The target is FliT, a flagellar protein from Sulfuricella. The site considered here is a largely helical surface on which nonpolar side chains lie among charged and polar ones.

Target sequence: MSSAELIEQYDAIWRLTQKMLEAANQAEWDRLIELVQVRAALTDTLMKQENEDLWAREEQFRKGELIHKTLSADKEIKMLTEAWKGELQEILGSIGAEKKLLKAYETP

The starting design is a minibinder of 84 residues, which the model cannot place on FliT with confidence.

Starting sequence: SSKEEKAIRAIAALIKLASGDGFDEEDVIKIIKFKDQLKDIWKVIFADTMRLVARFFSSGDDGSDEIVEEFKEWLQEALDFFDF

Modelled complex:
């Protein structure tokens, strides 16, 4: 696969990551889960197809730029999911308390 | 099991009642499922990002100090998140 075609795959990974960030911002967690799997499949494909041939300097720069943008977006997605994780833990804490109450009622 | 299923549905009904927002039972189940999946989701995200960064460095690029620093942050966050 040519370096130009590999750059297009890095760009596609970046675009998927932007959609993941949009899903996180909108609290569309089912969509985020799906997009994570789609990106993982594309990343796997890229890892199998990328060769070690020399790349043009502009292509190496573009590759680094796309990787950097993807990393930065993933950090932002992490911050958003950590905030949501805190909310889920509060909800599940309430569920846990109710389960304990129900079990205590079943136990003598 | 049937006992576990009844407990989950009872808890979902209690959350729906307490929320007052019209959450249905499926919405509550999605929330519980997402909580359980969060660790797996982050494993995939971090693994993807680490592989992309490794390819950047293995291609013989001098590397950007910025990418190196962000990679170090990601590695530390992954270790912290997964209790390594």
């Amino acid at each position: 696969m040519s370096s130009a075609e590999l750059i297009e795959q890095y760009d596609a990974i970046w675009r998927l990551t932007q959609k993941m960030l949009e899903a996180a911002n909108q609290a569309e967690w089912d969509r985020l889960i799906e997009l994570v799997q789609v990106r993982a499949a594309l990343t796997d494909t890229l890892m199998k197809q990328e060769n070690e041939d020399l790349w043009a300097r502009e292509e190496q720069f573009r590759k680094g730029e796309l990787i950097h943008k993807t990393l930065s977006a993933d950090k932002e997605i992490k911050m958003l999911t950590e905030a949501w994780k805190g909310e889920l833990q509060e909800i599940l804490g309430s569920i846990g308390a109710e389960k304990k109450l129900l079990k205590a009622y079943e136990t003598p | 099991s049937s006992k576990e299923e009844k407990a989950i549905r009872a808890i979902a009904a209690l959350i729906k009642l307490a929320s007052g927002d019209g959450f249905d039972e499926e919405d509550v189940i999605k929330i519980i499922k997402f909580k359980d999946q969060l660790k797996d989701i982050w494993k995939v995200i971090f693994a993807d990002t680490m592989r992309l960064v490794a390819r950047f460095f293995s291609s013989g690029d001098d590397g950007s100090d910025e990418i190196v620093e962000e990679f170090k942050e990601w590695l530390q966050e992954a270790l912290d998140f997964f209790d390594f």

All the structures and binding outcomes described here come from computation, and none has been measured. Each step makes one or more mutations in the running best and is compared with it, and mutations are carried forward only when the variant comes out ahead.

## Step 1: Position 45

With phenylalanine in place of Ile45, in the binder's second helix, predicted binding is improved. The binder now takes a defined position, with the ring against the target's Met20, Val36, Asp74 and Ile77. The larger, flat side chain probably fills this mostly nonpolar patch better than isoleucine can. This variant becomes the running best.

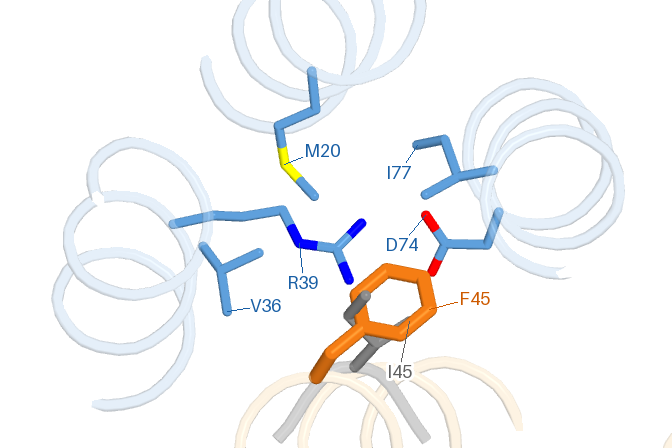
Phenylalanine (orange) in place of Ile45 (gray), with target residues Met20, Val36, Arg39, Asp74 and Ile77 in blue. Throughout, dashed lines are the polar contacts of just the one model drawn; the text follows the consensus of the predictions, so the two can differ.

## Step 2: Positions 31, 51 and 55

The second helix takes phenylalanine in place of Ile31, tyrosine in place of Arg51 and tryptophan in place of Arg55, and predicted affinity decreases. Ile31 rests on the target's Leu88, while the arginines form salt bridges to its Asp44 and Glu50. The variant has no reliable placement. Added bulk or lost charge pairing could be responsible.

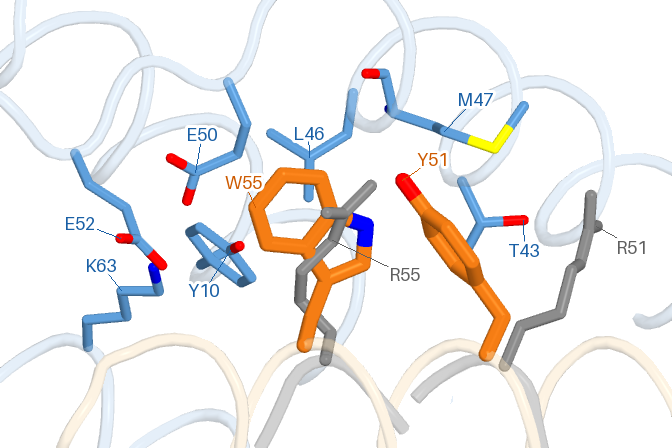
Tryptophan in place of Arg55 and tyrosine in place of Arg51, near target Thr43, Met47 and Glu50.

## Step 3: Position 38

Histidine in place of Leu38, in the second helix, greatly reduces predicted binding. Leucine lies against the target's Trp84, and with histidine the model no longer settles on a complex. A rigid, polar ring seems a poor substitute for an aliphatic side chain here.

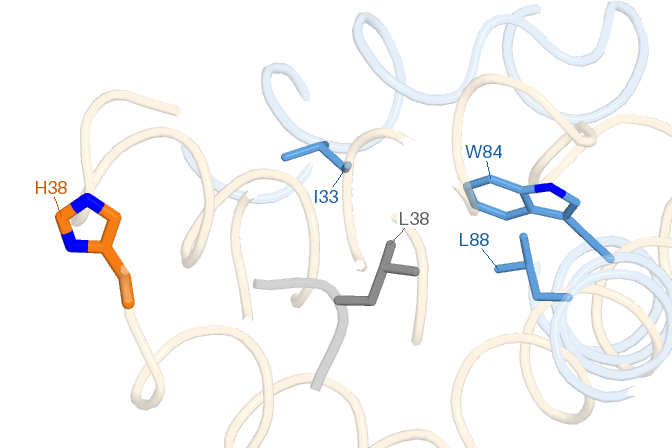
Histidine in place of Leu38, laid onto the earlier pose, with target Ile33, Trp84 and Leu88.

## Step 4: Positions 15, 31 and 84

Methionine in place of Ile15, valine in place of Ile31 and histidine in place of the terminal Phe84 come out behind in the prediction. From the first helix, Ile15 meets the target's Ile91 and Ile95, and both Ile31 and Phe84 touch its Leu88. Docking becomes uncertain, perhaps because the new side chains together cover this nonpolar stretch less well.

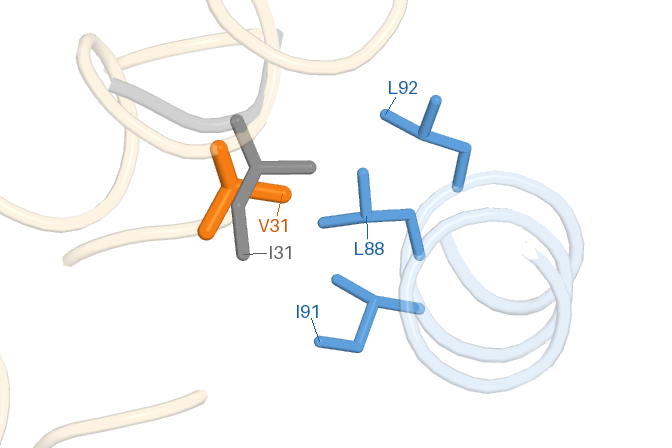
Valine in place of Ile31, beside target Leu88, Ile91 and Leu92.

## Step 5: Positions 30 and 48

With asparagine in place of Lys30 and isoleucine in place of Asp48, both in the second helix, the design is far less likely to bind, by the model. Lys30 pairs with the target's Asp30, while Asp48 pairs with its Arg39 and hydrogen bonds to its Thr43. Neither replacement can form a salt bridge, which may be why no clear complex emerges.

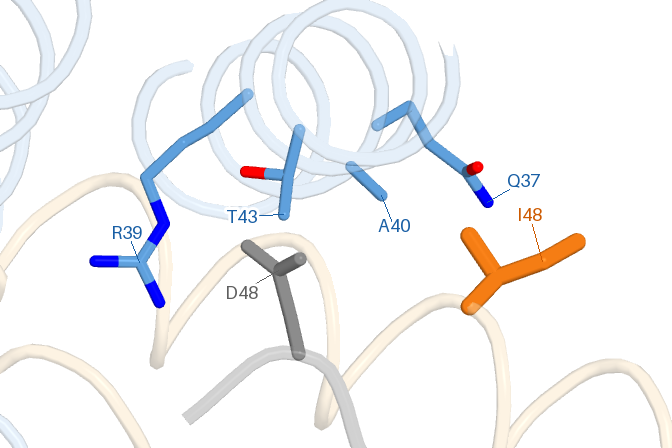
Isoleucine in place of Asp48, laid onto the earlier pose, with target Arg39, Ala40 and Thr43.

## Step 6: Positions 48 and 51

Glutamine in place of Asp48 and leucine in place of Arg51 are predicted to destabilize the complex. The original residues, about a helical turn apart, complement the charges of the target's Arg39 and Asp44. With both neutralized, the binder's position is unresolved, suggesting that the pair helps align the helices.

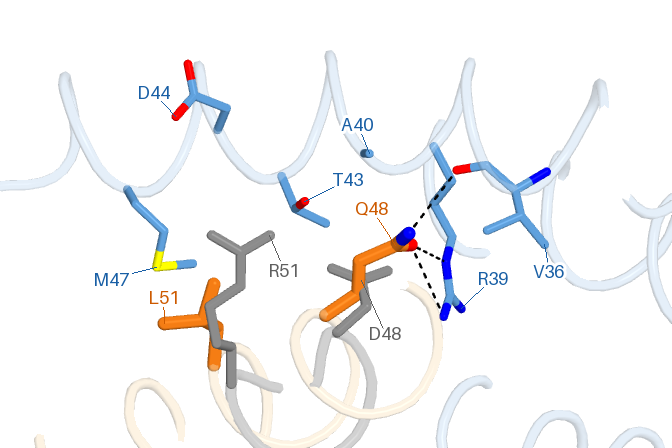
Glutamine in place of Asp48 and leucine in place of Arg51, with target Arg39, Thr43 and Asp44.

## Step 7: Position 55

Glutamate in place of Arg55 leaves predicted binding essentially unchanged. Arginine's salt bridge to the target's Glu50 gives way to one with its Lys63, and contact with its Met47 remains. The binder's Phe56 also reaches the target's His68. These gains may be offset by the lost bridge and by repulsion from Glu50. The mutation is not kept.

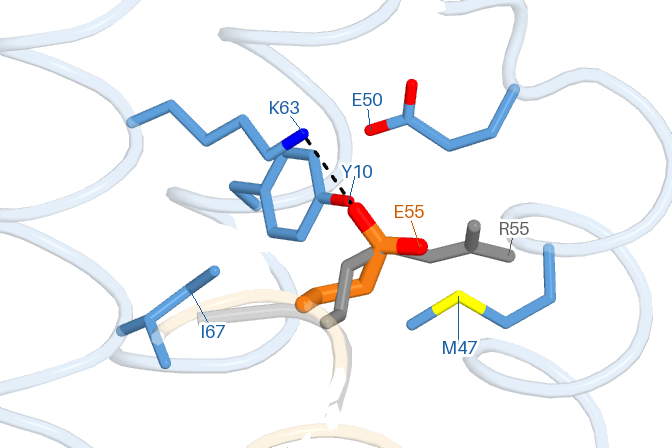
Glutamate in place of Arg55, among target Met47, Glu50 and Lys63.

## Step 8: Position 51

Predicted affinity decreases with proline in place of Arg51. The salt bridge to the target's Asp44 is no longer possible, and the modelled arrangement becomes unreliable. Proline also lacks the backbone hydrogen bond donor that a helix uses, so it may distort the second helix.

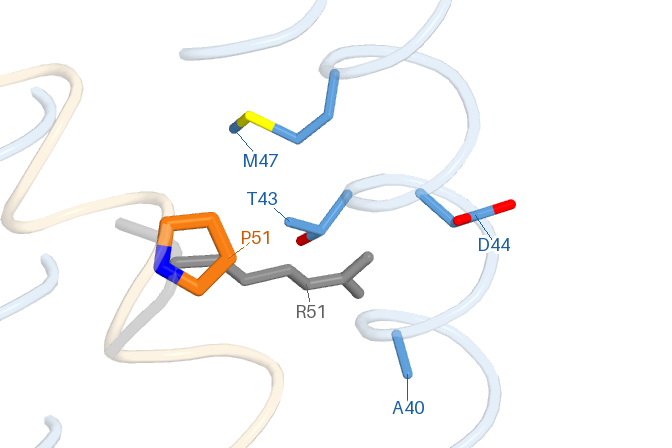
Proline in place of Arg51, near target Thr43, Asp44 and Met47.

## Step 9: Positions 7, 42 and 56

Valine in place of Ala7, methionine in place of Trp42 and leucine in place of Phe56 come out ahead in the prediction. Position 7, in the first helix, has no consistent target contact before or after. In the second helix, Met42 meets the target's Thr81 as tryptophan did, and position 56 trades the target's Gly64 for His68 while staying on Ile67.

Elsewhere, the binder's Phe34 and Phe45 gain contacts with the target's Ile33 and Arg39, and its Asp61 hydrogen bonds to His68. Smaller side chains may let the helices settle together, though no single mutation can be credited. All three join Phe45 in the running best.

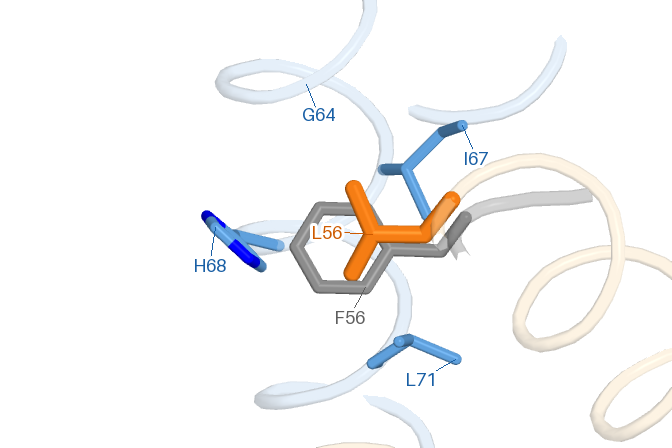
Leucine in place of Phe56, with target Gly64, Ile67, His68 and Leu71.

## Step 10: Positions 11 and 38

Methionine in place of Ile11, in the first helix, and histidine in place of Leu38 sharply reduce predicted binding. Ile11 touches the target's Ile95, and Leu38 its Trp84 and Lys85, whereas the variant cannot be placed reliably. Given step 3, histidine alone could account for this.

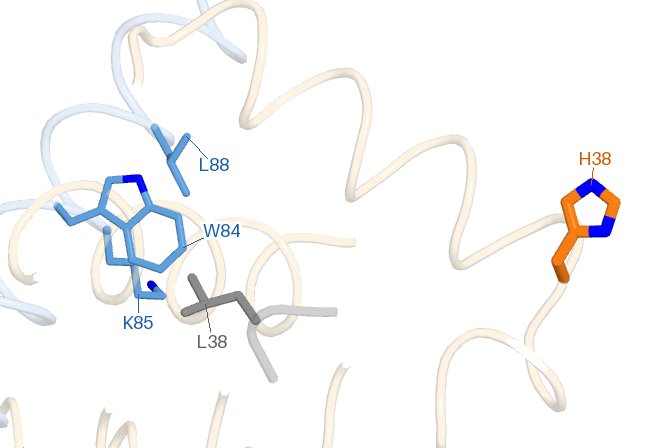
Histidine in place of Leu38, laid onto the earlier pose, with target Trp84, Lys85 and Leu88.

## Step 11: Positions 51 and 74

With lysine in place of Arg51 and, in the third helix, tyrosine in place of Trp74, predicted affinity decreases. Lysine keeps the salt bridge to the target's Asp44 but loses a hydrogen bond to the backbone of its Ala40. Tryptophan spans the target's Lys75 and Lys78, while tyrosine reaches only Lys78. The binder's Asp61 also loses its hydrogen bond. Preserving charge and aromatic character is apparently not enough.

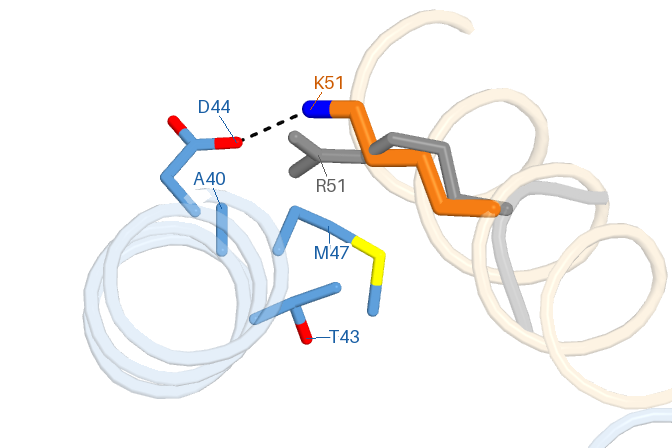
Lysine in place of Arg51, with target Ala40, Thr43, Asp44 and Met47.

## Step 12: Positions 49, 81 and 82

Asparagine in place of Thr49, valine in place of Phe81 and leucine in place of Phe82 fall far behind in the prediction. Thr49, in the second helix, hydrogen bonds to the target's Asp74, and the two third-helix rings cover its Thr81, Glu82 and Lys85 between them. No dependable complex remains. Lost ring surface, altered geometry at Asp74 or both may be the cause.

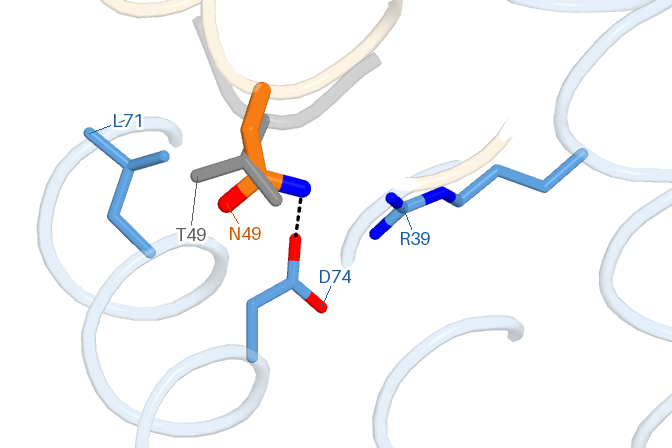
Asparagine in place of Thr49, near target Arg39, Leu71 and Asp74.

## Step 13: Positions 53 and 55

Leucine in place of Val53 and glutamate in place of Arg55 make the design less likely to bind, by the model. Valine sits against the target's Leu71, which the longer leucine only grazes, while Glu55 again pairs with the target's Lys63. The binder's Thr49, Phe71 and Ala78 lose packing contacts. Since glutamate alone makes little difference in step 7, a poor fit of leucine is the likelier explanation.

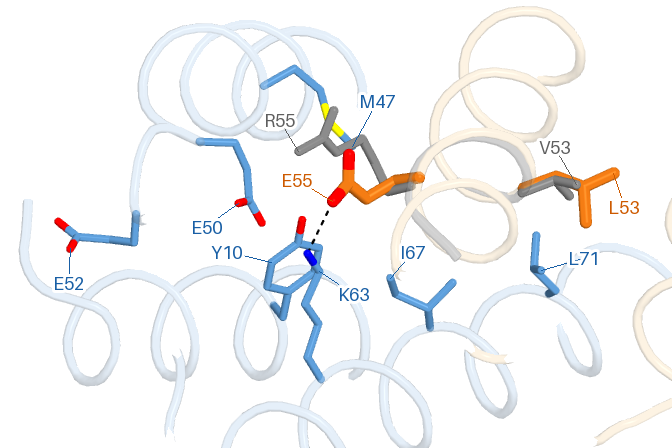
Glutamate in place of Arg55 and leucine in place of Val53, with target Glu50, Lys63 and Leu71.

## Step 14: Positions 38, 61 and 71

Glutamate in place of Leu38, glutamate in place of Asp61 and methionine in place of Phe71 are predicted to destabilize the complex severely. The loop residue Asp61 bonds to the target's His68, and Phe71, in the third helix, lies on its Leu71 and Lys75. The variant finds no clear placement. A charge where Leu38 meets the target's Trp84 is a plausible culprit, but the effects cannot be separated.

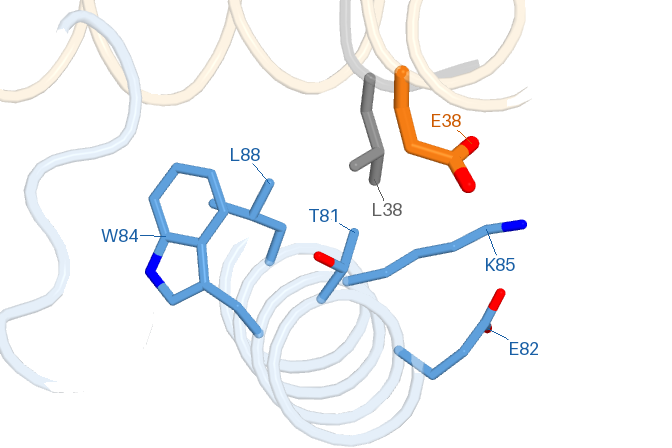
Glutamate in place of Leu38, with target Thr81, Trp84, Lys85 and Leu88.

## Step 15: Positions 35 and 55

With leucine in place of Lys35 and glutamate in place of Arg55, both in the second helix, predicted affinity increases. Lysine only brushes the target's Leu92, whereas leucine nestles against its Lys85, Leu88 and Gln89. Glu55 exchanges salt bridges to the target's Glu50 and Glu52 for one to Lys63. Step 7 points to the added nonpolar packing as the likelier source of the gain, although leucine is not tested alone. Both mutations are carried forward.

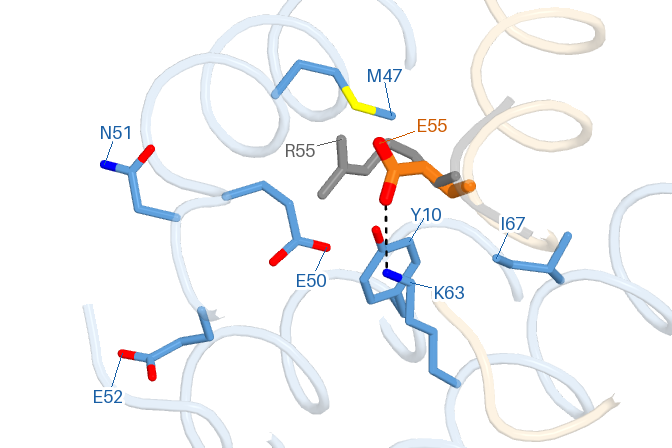
Glutamate in place of Arg55, with target Met47, Glu50, Glu52 and Lys63.

## Step 16: Positions 38, 48 and 49

Tryptophan in place of Leu38, glutamate in place of Asp48 and histidine in place of Thr49 greatly reduce predicted binding. Trp38 keeps contact with the target's Thr81 but loses its Trp84 and Lys85. Glu48 lacks the salt bridge to the target's Arg39, although His49 still hydrogen bonds to its Asp74. The binder's Phe23, Ile31 and Leu35 also lose contacts, suggesting that the larger side chains disturb the fit well beyond their own positions.

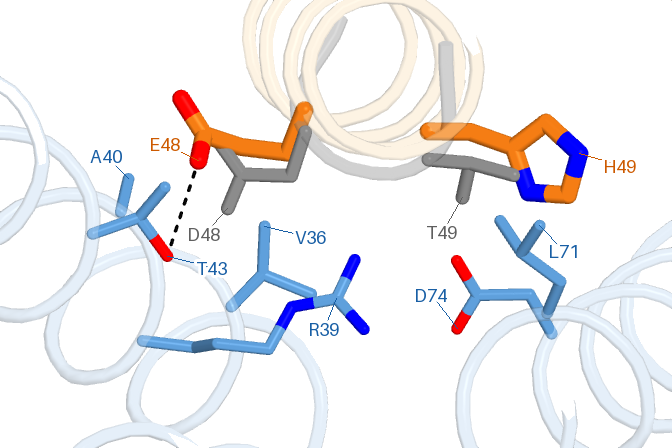
Glutamate in place of Asp48 and histidine in place of Thr49, with target Arg39, Thr43, Leu71 and Asp74.

## Step 17: Positions 5 and 18

The first helix takes threonine in place of Glu5 and histidine in place of Ala18, and predicted binding is improved. Ala18 only skims the target's Ile95, and neither new residue touches the target consistently, so their contacts do not explain the gain. The binder shifts: its Val28 takes over from Ile15 against the target's Ile95, and its Ser59 hydrogen bonds to the target's Glu52. Both mutations enter the running best.

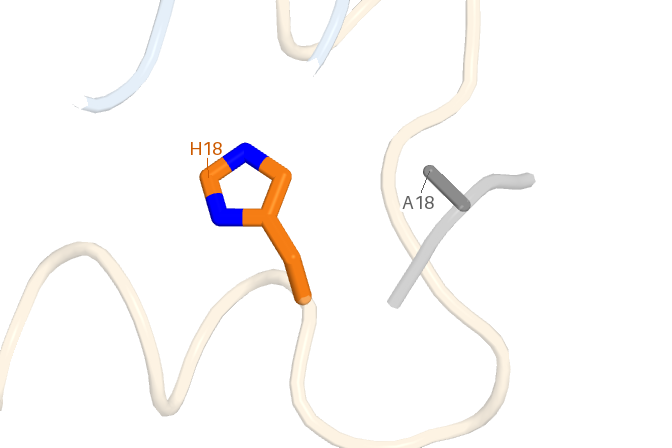
Histidine in place of Ala18, with the old binder laid onto the new pose and no target residue close enough to draw.

## Step 18: Position 49

Serine in place of Thr49 leaves the design far behind in the prediction. The hydrogen bond to the target's Asp74 survives, but the packing against it disappears, as do hydrogen bonds from the binder's Ser59 to the target's Glu52 and Lys63. Serine lacks only a methyl group, which suggests that this group helps seat the helix.

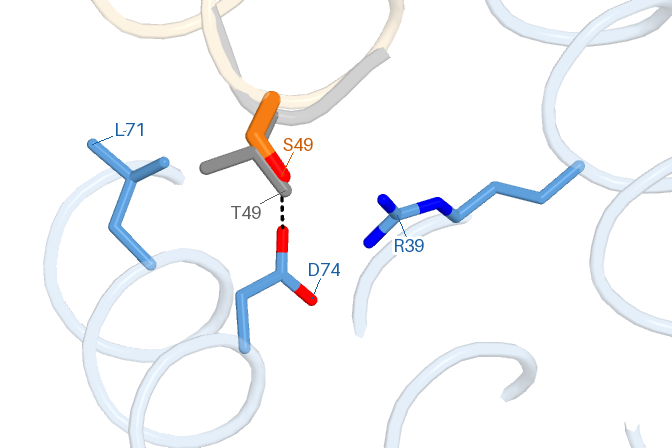
Serine in place of Thr49, with target Arg39, Leu71 and Asp74.

## Step 19: Positions 11, 31 and 34

With methionine in place of Ile11, alanine in place of Ile31 and asparagine in place of Phe34, predicted affinity decreases. Position 11 loses the target's Trp84 and Leu88, and Ala31 loses its Leu92 and hardly reaches Leu88. Where Phe34 spans the target's Trp29, Trp84 and Leu88, asparagine meets only Trp84. The binder shifts, probably because this hydrophobic cluster is thinned, and the mutations are not kept.

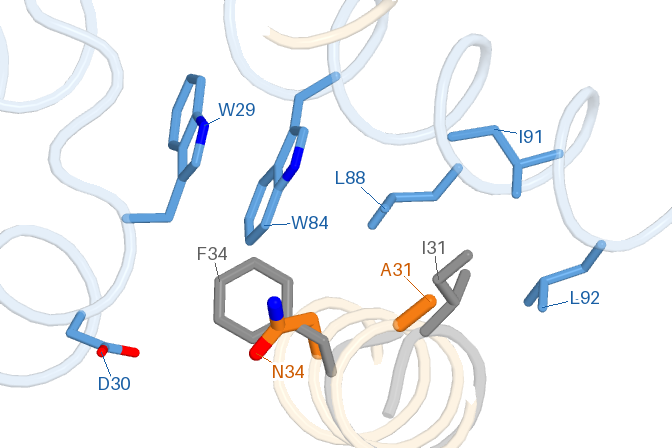
Asparagine in place of Phe34 and alanine in place of Ile31, with target Trp29, Trp84, Leu88 and Leu92.

## What the predictions favor

The overall best is the design from step 17, carrying Thr5, Val7, His18, Leu35, Met42, Phe45, Glu55 and Leu56. Its predicted binding is greatly improved over the start, and its interface is modelled with confidence.

Final sequence: SSKETKVIRAIAALIKLHSGDGFDEEDVIKIIKFLDQLKDIMKVFFADTMRLVAELFSSGDDGSDEIVEEFKEWLQEALDFFDF

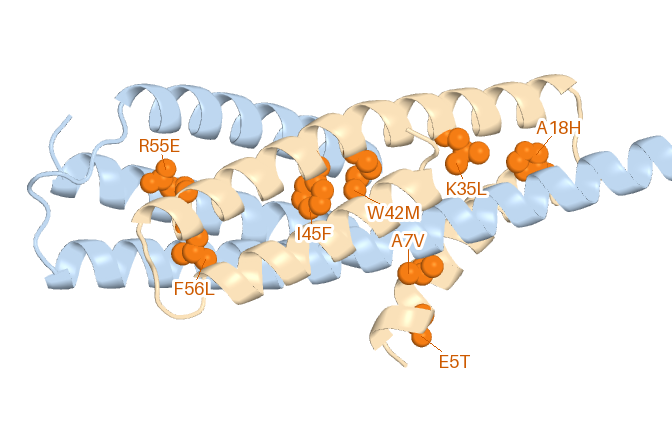
The final complex, with the target in pale blue, the binder in pale orange and side chains that differ from the start as orange spheres.

The predictions favor a binder whose second helix presents a long, mostly nonpolar face. Single mutations give the clearest support for phenylalanine at 45, against the target's Met20, Val36 and Ile77, for leucine at 38, and for threonine at 49, which both touches and hydrogen bonds to the target's Asp74.

Combined mutations suggest keeping substantial hydrophobic side chains at binder positions 11, 31, 34 and 35, around the target's Trp84 and Leu88, along with valine at 53, leucine at 56 and the third helix's aromatic residues at 71, 74, 81 and 82. They also favor aspartate at 48 and arginine at 51, opposite the target's Arg39 and Asp44. Position 55 accepts arginine or glutamate, probably because the target offers both charges nearby.

The predictions weigh against histidine at 38, serine at 49 and proline at 51. Less directly, they also disfavor charge or extra bulk at 38, neutralizing the charged pair at 48 and 51, and thinning the hydrophobic cluster.